The target was a quinoprotein dehydrogenase-associated SoxYZ-like carrier from Pseudomonadota, possibly a single domain of the full protein.

Target sequence: MCYIKQLDTKFLAAIGIWMLFVTSISHAATNDPDPNSSPEWKAIKLMMFGERKINPDGNGVVRLFLNTKADDASTVPVMVNGLIDQTSEKYIKTLYLIVEGNPSPIAGVFHFSPRSGRMKVETRLRFEQFSFVRAVAETNDGELYISQRYVHASGGCSSPGGKNKLSESLLGKIRFRIDDVVEFNRPVLVQMQVRHPNESSLAADFDVNRVPQFVRNVAVTYNENMVMTAQVDFSLSDNPLFVFYFVPEEEGELKVRVEDTHDKVFERSVFIGEGVVASGS

Its site combined a methionine-rich helix, neighboring loops and the face of several strands. The starting design was an 88-residue minibinder.

Starting sequence: MTKEQKYYEKNQFMDQIRMEFVRHLVQFVRTGKPDYEYFKEFFQRSYKKMDSSDDDPDSFDPDQVRRFKNLFKVFELLLKEYLKKKKK

Predicted starting complex, target first:
């Protein structure tokens, strides 16, 4: 009886040591800082989402893609993919794109209708300092999902903006690009770019007496039905890029309306039918 | 204007307000110094809109009111922590 109990005690101690060793190996798997250690993120999370649970690792709903080696901190490509179909029953209704290291920490808030077919946002961001990029998706049932990566880039909001100044005649010109052959009732990928300086007041050559001019509102409709809206600011790079899906159910007009902080409105539309779409400049 | 278009326009308006608030909130977190003039004006204006009657086209709907109450709560918590540190 005593020898059996003593042997069981040594066996249980060995199992406990083994479990601690396995746990330690699991914790050594990432090079990113603790995503929850940022004081700025803690404040943003509480303000935007309260005590609501945010499902980690995208949980099969959202996924962020980017290259953590940023050659140019003023123009960092970022892609966010929804991993669920957009249907009237369930869809990603809102995407928050957050860079808490930036002077404007919410880079964009995107709202989607079910008519988007699939959620996608590609854009280019400025990074003022090393920071997580956080993609927080909210589905129409109120659930929250996060996908996030740490980026090593700095000075992208304070760099001189004058090297490639936009000519006045190009200001607000909208370019659509649709490479796919359009089939009705199938998602169509759209690349939309606005020629715009998207000024940062932190740029070294910025005139402090000027109100910074940047794109603020984007609205996308198809046949007068909302596809997507975006509220953005100077955390997006100059010549802001928006890559997204929509689903044409019949021929019609894809229209984009862009507003900036100087109350300028830029609009463009393109006709959508089955087949190849004629791109304009 | 359709019901859907009004929904998206109210979201863009609320997003603009929240993005601006977060910019000031994060600056407060970084420096320990709140922009008192901005926050005072923000809360006075927002409080007025939350008390507006339902027939006011510029009034906040119940979901917007709830979101603003969360903003007030977060700011109160941060301000209390700031004032607590100042007393030490």
């Amino acid at each position: 009886m005593c020898y059996i109990k003593q042997l069981d005690t040594k066996f249980l101690a060995a199992i406990g040591i083994w479990m601690l060793f396995v746990t330690s190996i699991s914790h050594a798997a990432t090079n990113d800082p603790d995503p929850n250690s940022s004081p700025e993120w803690k404040a943003i999370k509480l303000m935007m989402f309260g005590e609501r649970k945010i499902n980690p690792d995208g949980n099969g709903v959202v996924r962020l893609f980017l290259n953590t080696k940023a050659d140019d901190a003023s123009t960092v490509p970022v892609m966010v993919n929804g991993l669920i179909d957009q249907t009237s029953e369930k869809y990603i209704k809102t995407l928050y794109l957050i860079v808490e290291g930036n002077p404007s920490p919410i880079a964009g808030v995107f709202h989607f209708s079910p008519r988007s077919g699939r959620m996608k946002v590609e854009t280019r961001l400025r990074f003022e300092q090393f920071s997580f990029v956080r993609a927080v998706a909210e589905t129409n049932d109120g659930e929250l999902y996060i996908s996030q990566r740490y980026v090593h880039a700095s000075g992208g909001c304070s760099s001189p903006g004058g090297k490639n100044k936009l000519s006045e005649s190009l200001l607000g010109k909208i370019r659509f690009r649709i490479d796919d052959v359009v089939e009705f009732n199938r998602p169509v990928l759209v690349q939309m770019q606005v020629r715009h300086p998207n000024e940062s007041s932190l740029a070294a050559d910025f005139d402090v007496n000027r109100v910074p001019q940047f794109v603020r509102n984007v609205a996308v409709t198809y046949n007068e039905n909302m596809v997507m809206t975006a509220q953005v600011d100077f955390s997006l790079s100059d010549n802001p890029l928006f890559v997204f899906y929509f689903v044409p159910e019949e021929e019609g007009e894809l229209k984009v309306r862009v507003e900036d902080t100087h109350d300028k409105v830029f609009e463009r539309s393109v006709f959508i039918g089955e087949g190849v779409v004629a791109s304009g400049s | 204007m359709t019901k859907e278009q009004k929904y998206y326009e109210k979201n863009q308006f609320m997003d603009q307000i929240r993005m601006e608030f977060v910019r000031h909130l994060v600056q407060f977190v970084r420096t320990g110094k709140p922009d008192y003039e901005y926050f005072k004006e923000f809360f006075q204006r927002s409080y007025k809109k939350m008390d507006s009657s339902d027939d006011d086209p510029d009034s906040f709907d119940p979901d917007q009111v709830r979101r603003f109450k969360n903003l007030f709560k977060v700011f109160e918590l941060l301000l209390k922590e700031y004032l607590k540190k100042k007393k030490k």

Binder helix 1 ran across the site, from target strand residues H111 and Q231, over the E100 to I106 loop, to the target helix bearing E40 and M47. Binder helix 3 met target L46 and M47. All structures and binding effects here were a prediction model's presumably reasonable guesses, and none was measured. Each design was compared with its parent, the best design up to that point.

The binder bearing E4D and R30L was predicted to fall far short of the parent, and both mutations were dropped. Near the start of helix 1, E4 had formed a salt bridge with target R115 and touched M226, while the shorter aspartate found no stable partner. At the other end, R30 had paired with target E40 and hydrogen-bonded to the backbone of E100, G101 and N102. Leucine still touched E40 but could supply neither charge nor hydrogen bonds. Losing that network was a plausible cause, though the mutations were not separated.

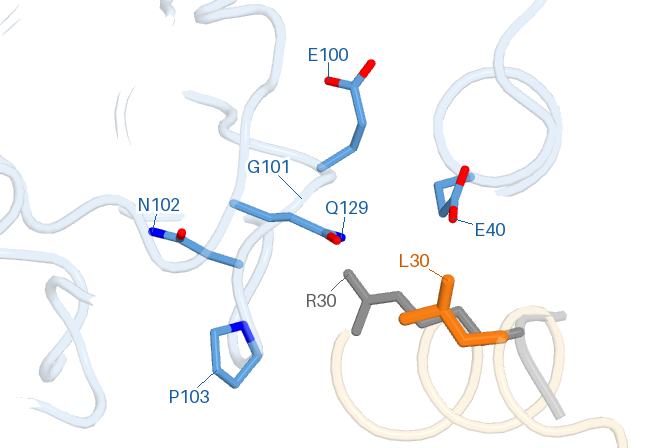
R30L beside target E40, E100, G101, N102, P103 and Q129, with the old side chain gray, the new one orange and target residues blue. Here and below, any dashes link polar atoms that lie close in one sampled model; some don't hold up in repeat predictions, and the text doesn't count them.

Given V22G, the model expected improved binding, and this design became the parent. The helix 1 valine had rested against target I44, M47, P105 and I106, whereas glycine only grazed the first three. Next door, binder R23 gained a salt bridge with target D233 and contact with F234, although binder Q12 and M19 lost touch with target N217 and V109, respectively. Removing the branched side chain may have let the helix settle more favorably, outweighing glycine's usual cost to helix stability.

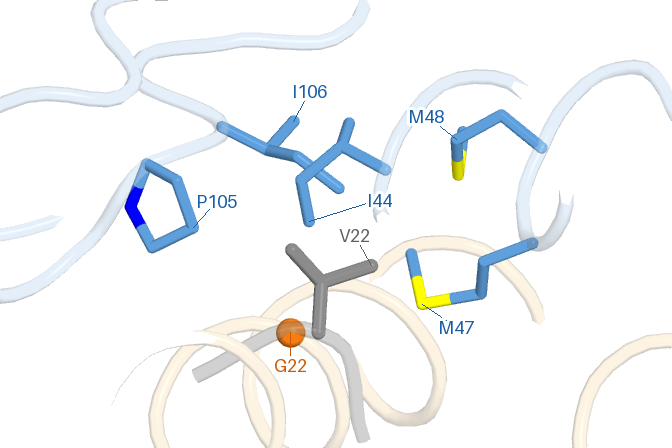
V22G with target I44, M47, M48, P105 and I106.

The short version for Y8R with L25R: likely much worse binding, so the parent stayed. In helix 1, Y8 had lain against target H111, M226 and T229, and L25 against target A43 and M47. The model could not place the variant reliably, leaving no new contacts to interpret. Burying a charge on the nonpolar patch beneath binder position 25 would probably be costly, but either arginine could have been responsible.

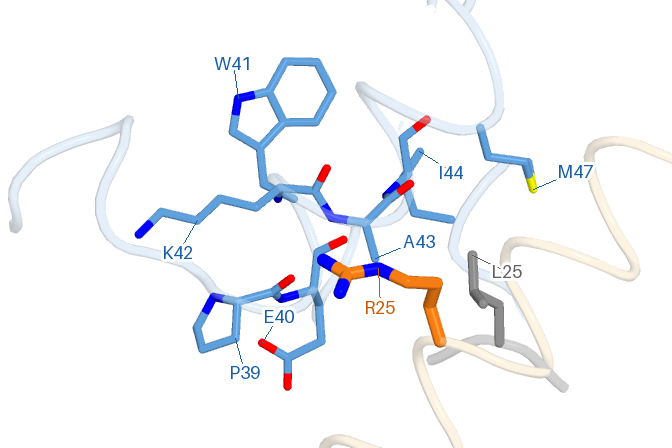
L25R, with the variant laid onto the parent's pose, among target P39, E40, W41, K42, A43, I44 and M47.

Binding-wise, the Q16N variant was predicted to be impaired, and it was set aside. The glutamine, midway along helix 1, had touched target Q231. Asparagine, the same amide on a shorter stem, instead met target R216 and hydrogen-bonded to N217. Binder R67 also came close to the like-charged target R52. That repulsion or the lost Q231 contact may have outweighed the new bond.

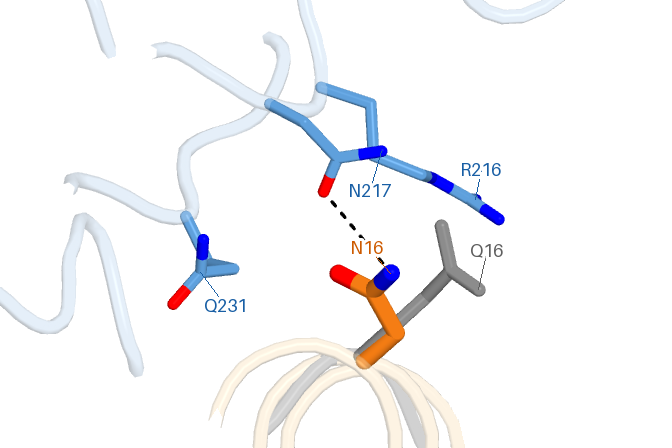
Q16N with target R216, N217 and Q231.

With Y7F in place, modelled binding was about the same as for the parent, which was retained. This helix 1 tyrosine had only brushed target K93, and phenylalanine made no lasting contact. The hydroxyl apparently contributed little at this edge of the interface.

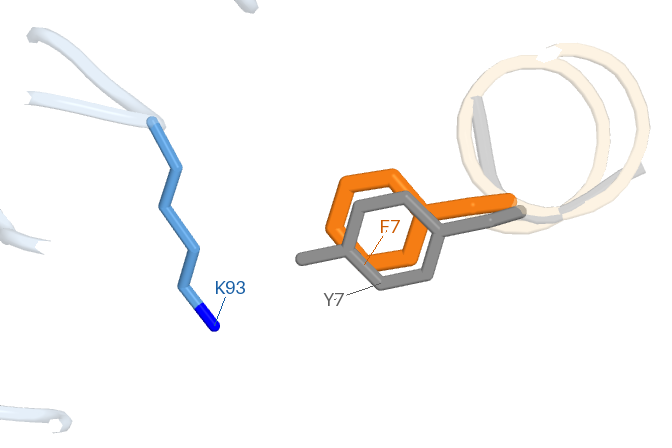
Y7F near target K93, with the old binder laid onto the new pose.

The design carrying Y7E and R30Y underperformed the parent by a wide margin in the prediction and was discarded. Glutamate at binder position 7 found no regular partner. Tyrosine at position 30 merely skimmed target E40 and Q129, giving up arginine's salt bridge and its bonds to the loop backbone. Binder Y8 and Q16 also lost packing on the strands. Both replacements of R30 had now accompanied large setbacks, suggesting that its charged, hydrogen-donating tip mattered, although neither was tested alone.

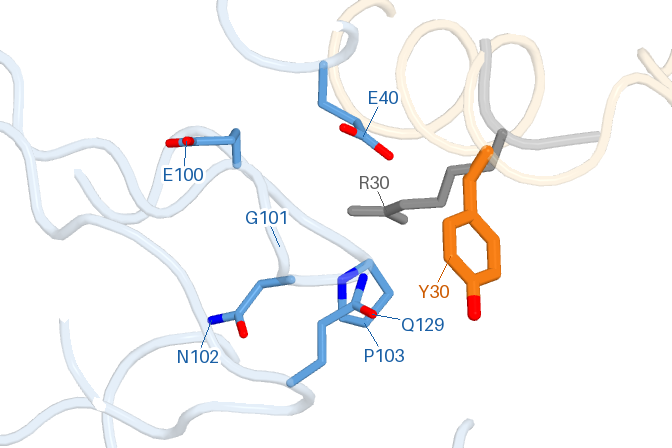
R30Y with target E40, E100, G101, N102, P103 and Q129.

For V74M, the model expected diminished binding, and the mutation was not kept. On helix 3, valine had sat against target L46 and M47. The longer methionine reached target A43 and kept L46 but lost M47. Contact with M47 seemed to be worth more here than extra hydrophobic bulk.

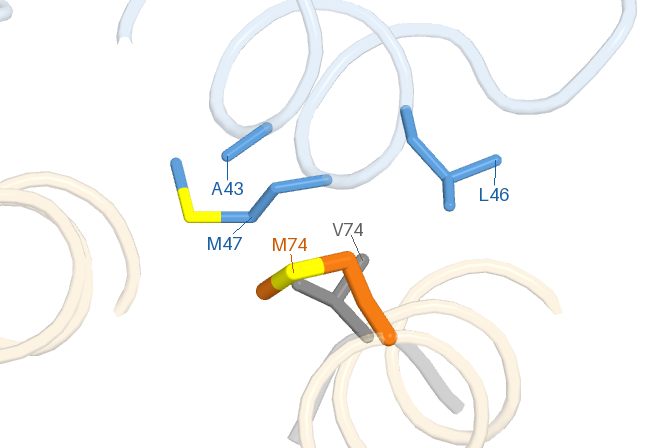
V74M with target A43, L46 and M47.

In short, E4R with V74T likely gave better binding, and both were carried forward alongside V22G. Arginine at binder position 4 gave up the salt bridge to target R115 and gained no stable contact. Threonine, close to valine in size and shape, kept target L46 and M47, added A43, and hydrogen-bonded to the M47 backbone. Elsewhere, binder Q12 gained a hydrogen bond to target N217, while some packing on target H111 and Q231 disappeared. Threonine's hydroxyl offered the most direct explanation, but its share of the gain was not isolated.

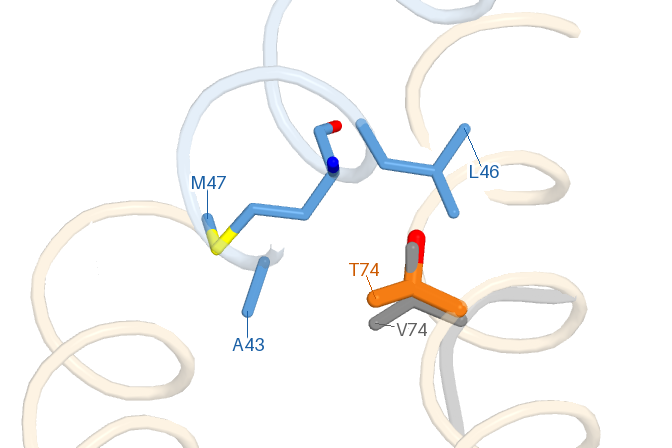
V74T with target A43, L46 and M47.

In predicted binding, the variant with N11E and F21M was severely impaired, and the parent stood. Binder position 11 had no persistent contact as either asparagine or glutamate. Further along helix 1, methionine touched target M47, as F21 had. Binder R30 lost its bond to the target N102 backbone and binder Q16 its bond to target Q231, while other contacts formed, including one between binder R23 and target S104. These mixed changes did not clearly explain so large a drop.

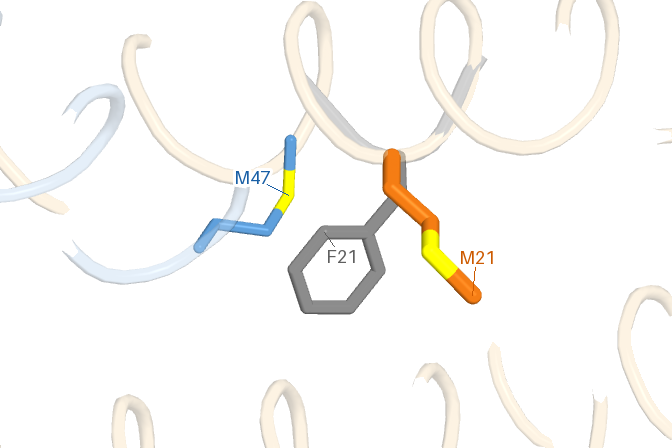
F21M, from the design also carrying N11E, with target M47.

With D54V in place, computed binding stayed close to the parent's, and the mutation was not adopted. This binder loop position did not steadily engage the target with either side chain, which fit the indifference to losing its charge.

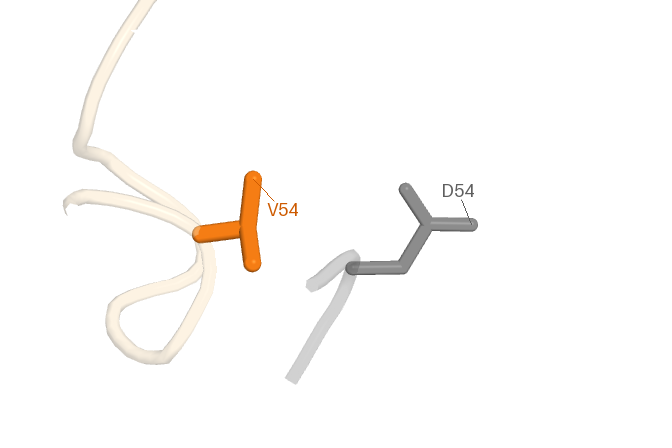
D54V, with the old binder laid onto the new pose and no target residue near enough to draw.

The binder bearing D15S and Q16N was predicted to perform like the parent and did not replace it. In helix 1, serine preserved aspartate's contacts with target V109 and Q231 and its hydrogen bond to H111, and added a bond to Q231. Asparagine traded glutamine's bond to target Q231 for one to N217, while binder Q12 lost its own bond to that residue. Serine may have offset a cost of Q16N, though Q16N had been tested alone only on an earlier parent.

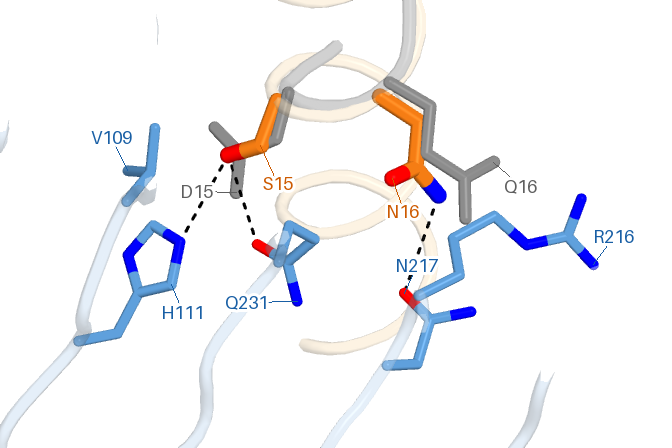
D15S and Q16N with target V109, H111, R216, N217 and Q231.

Given L71V and T74L, the model expected greatly diminished binding, and neither helix 3 mutation was kept. Valine at position 71 still reached target M47. Leucine at position 74 held only target L46, losing A43, M47 and the backbone hydrogen bond. The binder shifted on the target, and its R30 lost packing on target E40 and the bond to G101. As with V74M, a larger residue at 74 appeared to fit poorly, although L71V could have contributed.

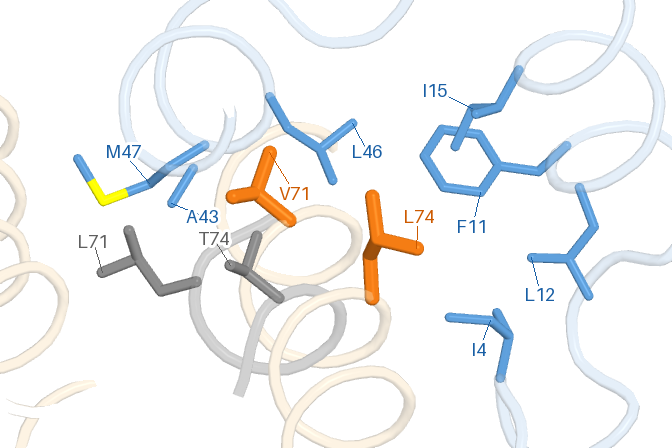
T74L and L71V with target I4, F11, L12, I15, A43, L46 and M47.

The short version for F21M alone: likely far worse binding, leaving the parent unchanged. Methionine again maintained contact with target M47, and binder R30 again lost its bond to target N102. This mutation was thus enough for a large predicted loss without N11E. The contacts did not settle why, but a rigid aromatic ring may have braced the binder against M47 better than a flexible chain could.

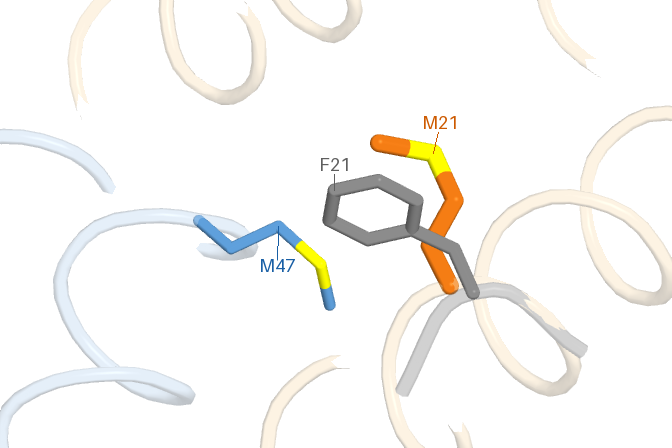
F21M with target M47.

As for binding, the variant with Q16N and L83K was predicted to be weaker, and it was not taken up. Position 83 on helix 3 had no consistent target contact before or after. Binder N16 again bonded to target N217 in place of Q231, and binder Q12 lost its bond there. Binder R67 gained a salt bridge to target E138 but took over from binder R66 as an unfavorable neighbor of target R52. The result fit a cost for shortening Q16, without excluding an effect of L83K.

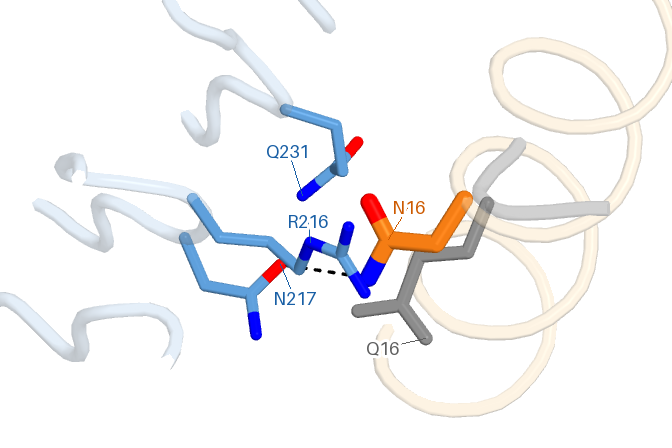
Q16N, from the design also carrying L83K, with target R216, N217 and Q231.

The best design overall carried E4R, V22G and V74T. It was predicted to bind far better than the starting design, with a confidently modelled interface.

Final sequence: MTKRQKYYEKNQFMDQIRMEFGRHLVQFVRTGKPDYEYFKEFFQRSYKKMDSSDDDPDSFDPDQVRRFKNLFKTFELLLKEYLKKKKK

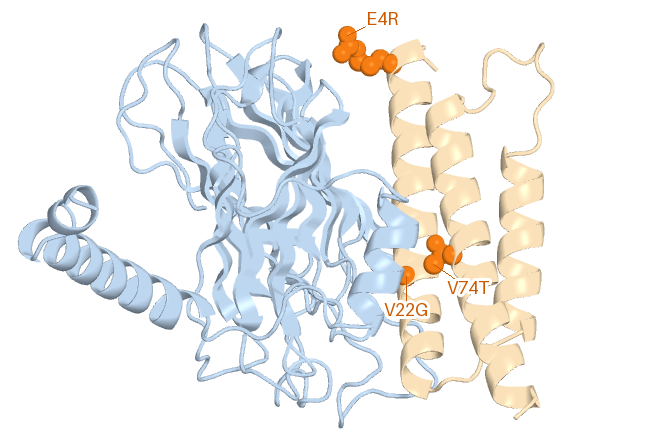
The whole final complex, with the target pale blue, the binder pale orange and the side chains that differ from the start as orange spheres.

The predictions favored a binder that surrounded target M47 with nonpolar side chains, supplied by binder F21, L25 and L71, with the aromatic ring preferred over methionine at 21. Binder M19, V26 and V29 extended the packing but were never varied. Glycine was preferred over valine at binder position 22. Position 74 appeared to suit a compact, branched residue, with threonine adding a bond to the target backbone.

Among polar contacts, the favored design kept binder R30 between target E40 and the E100 to N102 backbone, and paired binder R23 and K73 with target D233 and E51. Binder Q12, D15 and Q16 hydrogen-bonded to target N217, H111 and Q231, respectively. The single changes tried at binder positions 7 and 54 mattered little. The predictions argued against F21M, longer side chains at 74, and Q16N unless accompanied by D15S. On the weaker evidence of paired mutations, they also discouraged replacing R30 or putting arginines at binder positions 8 and 25.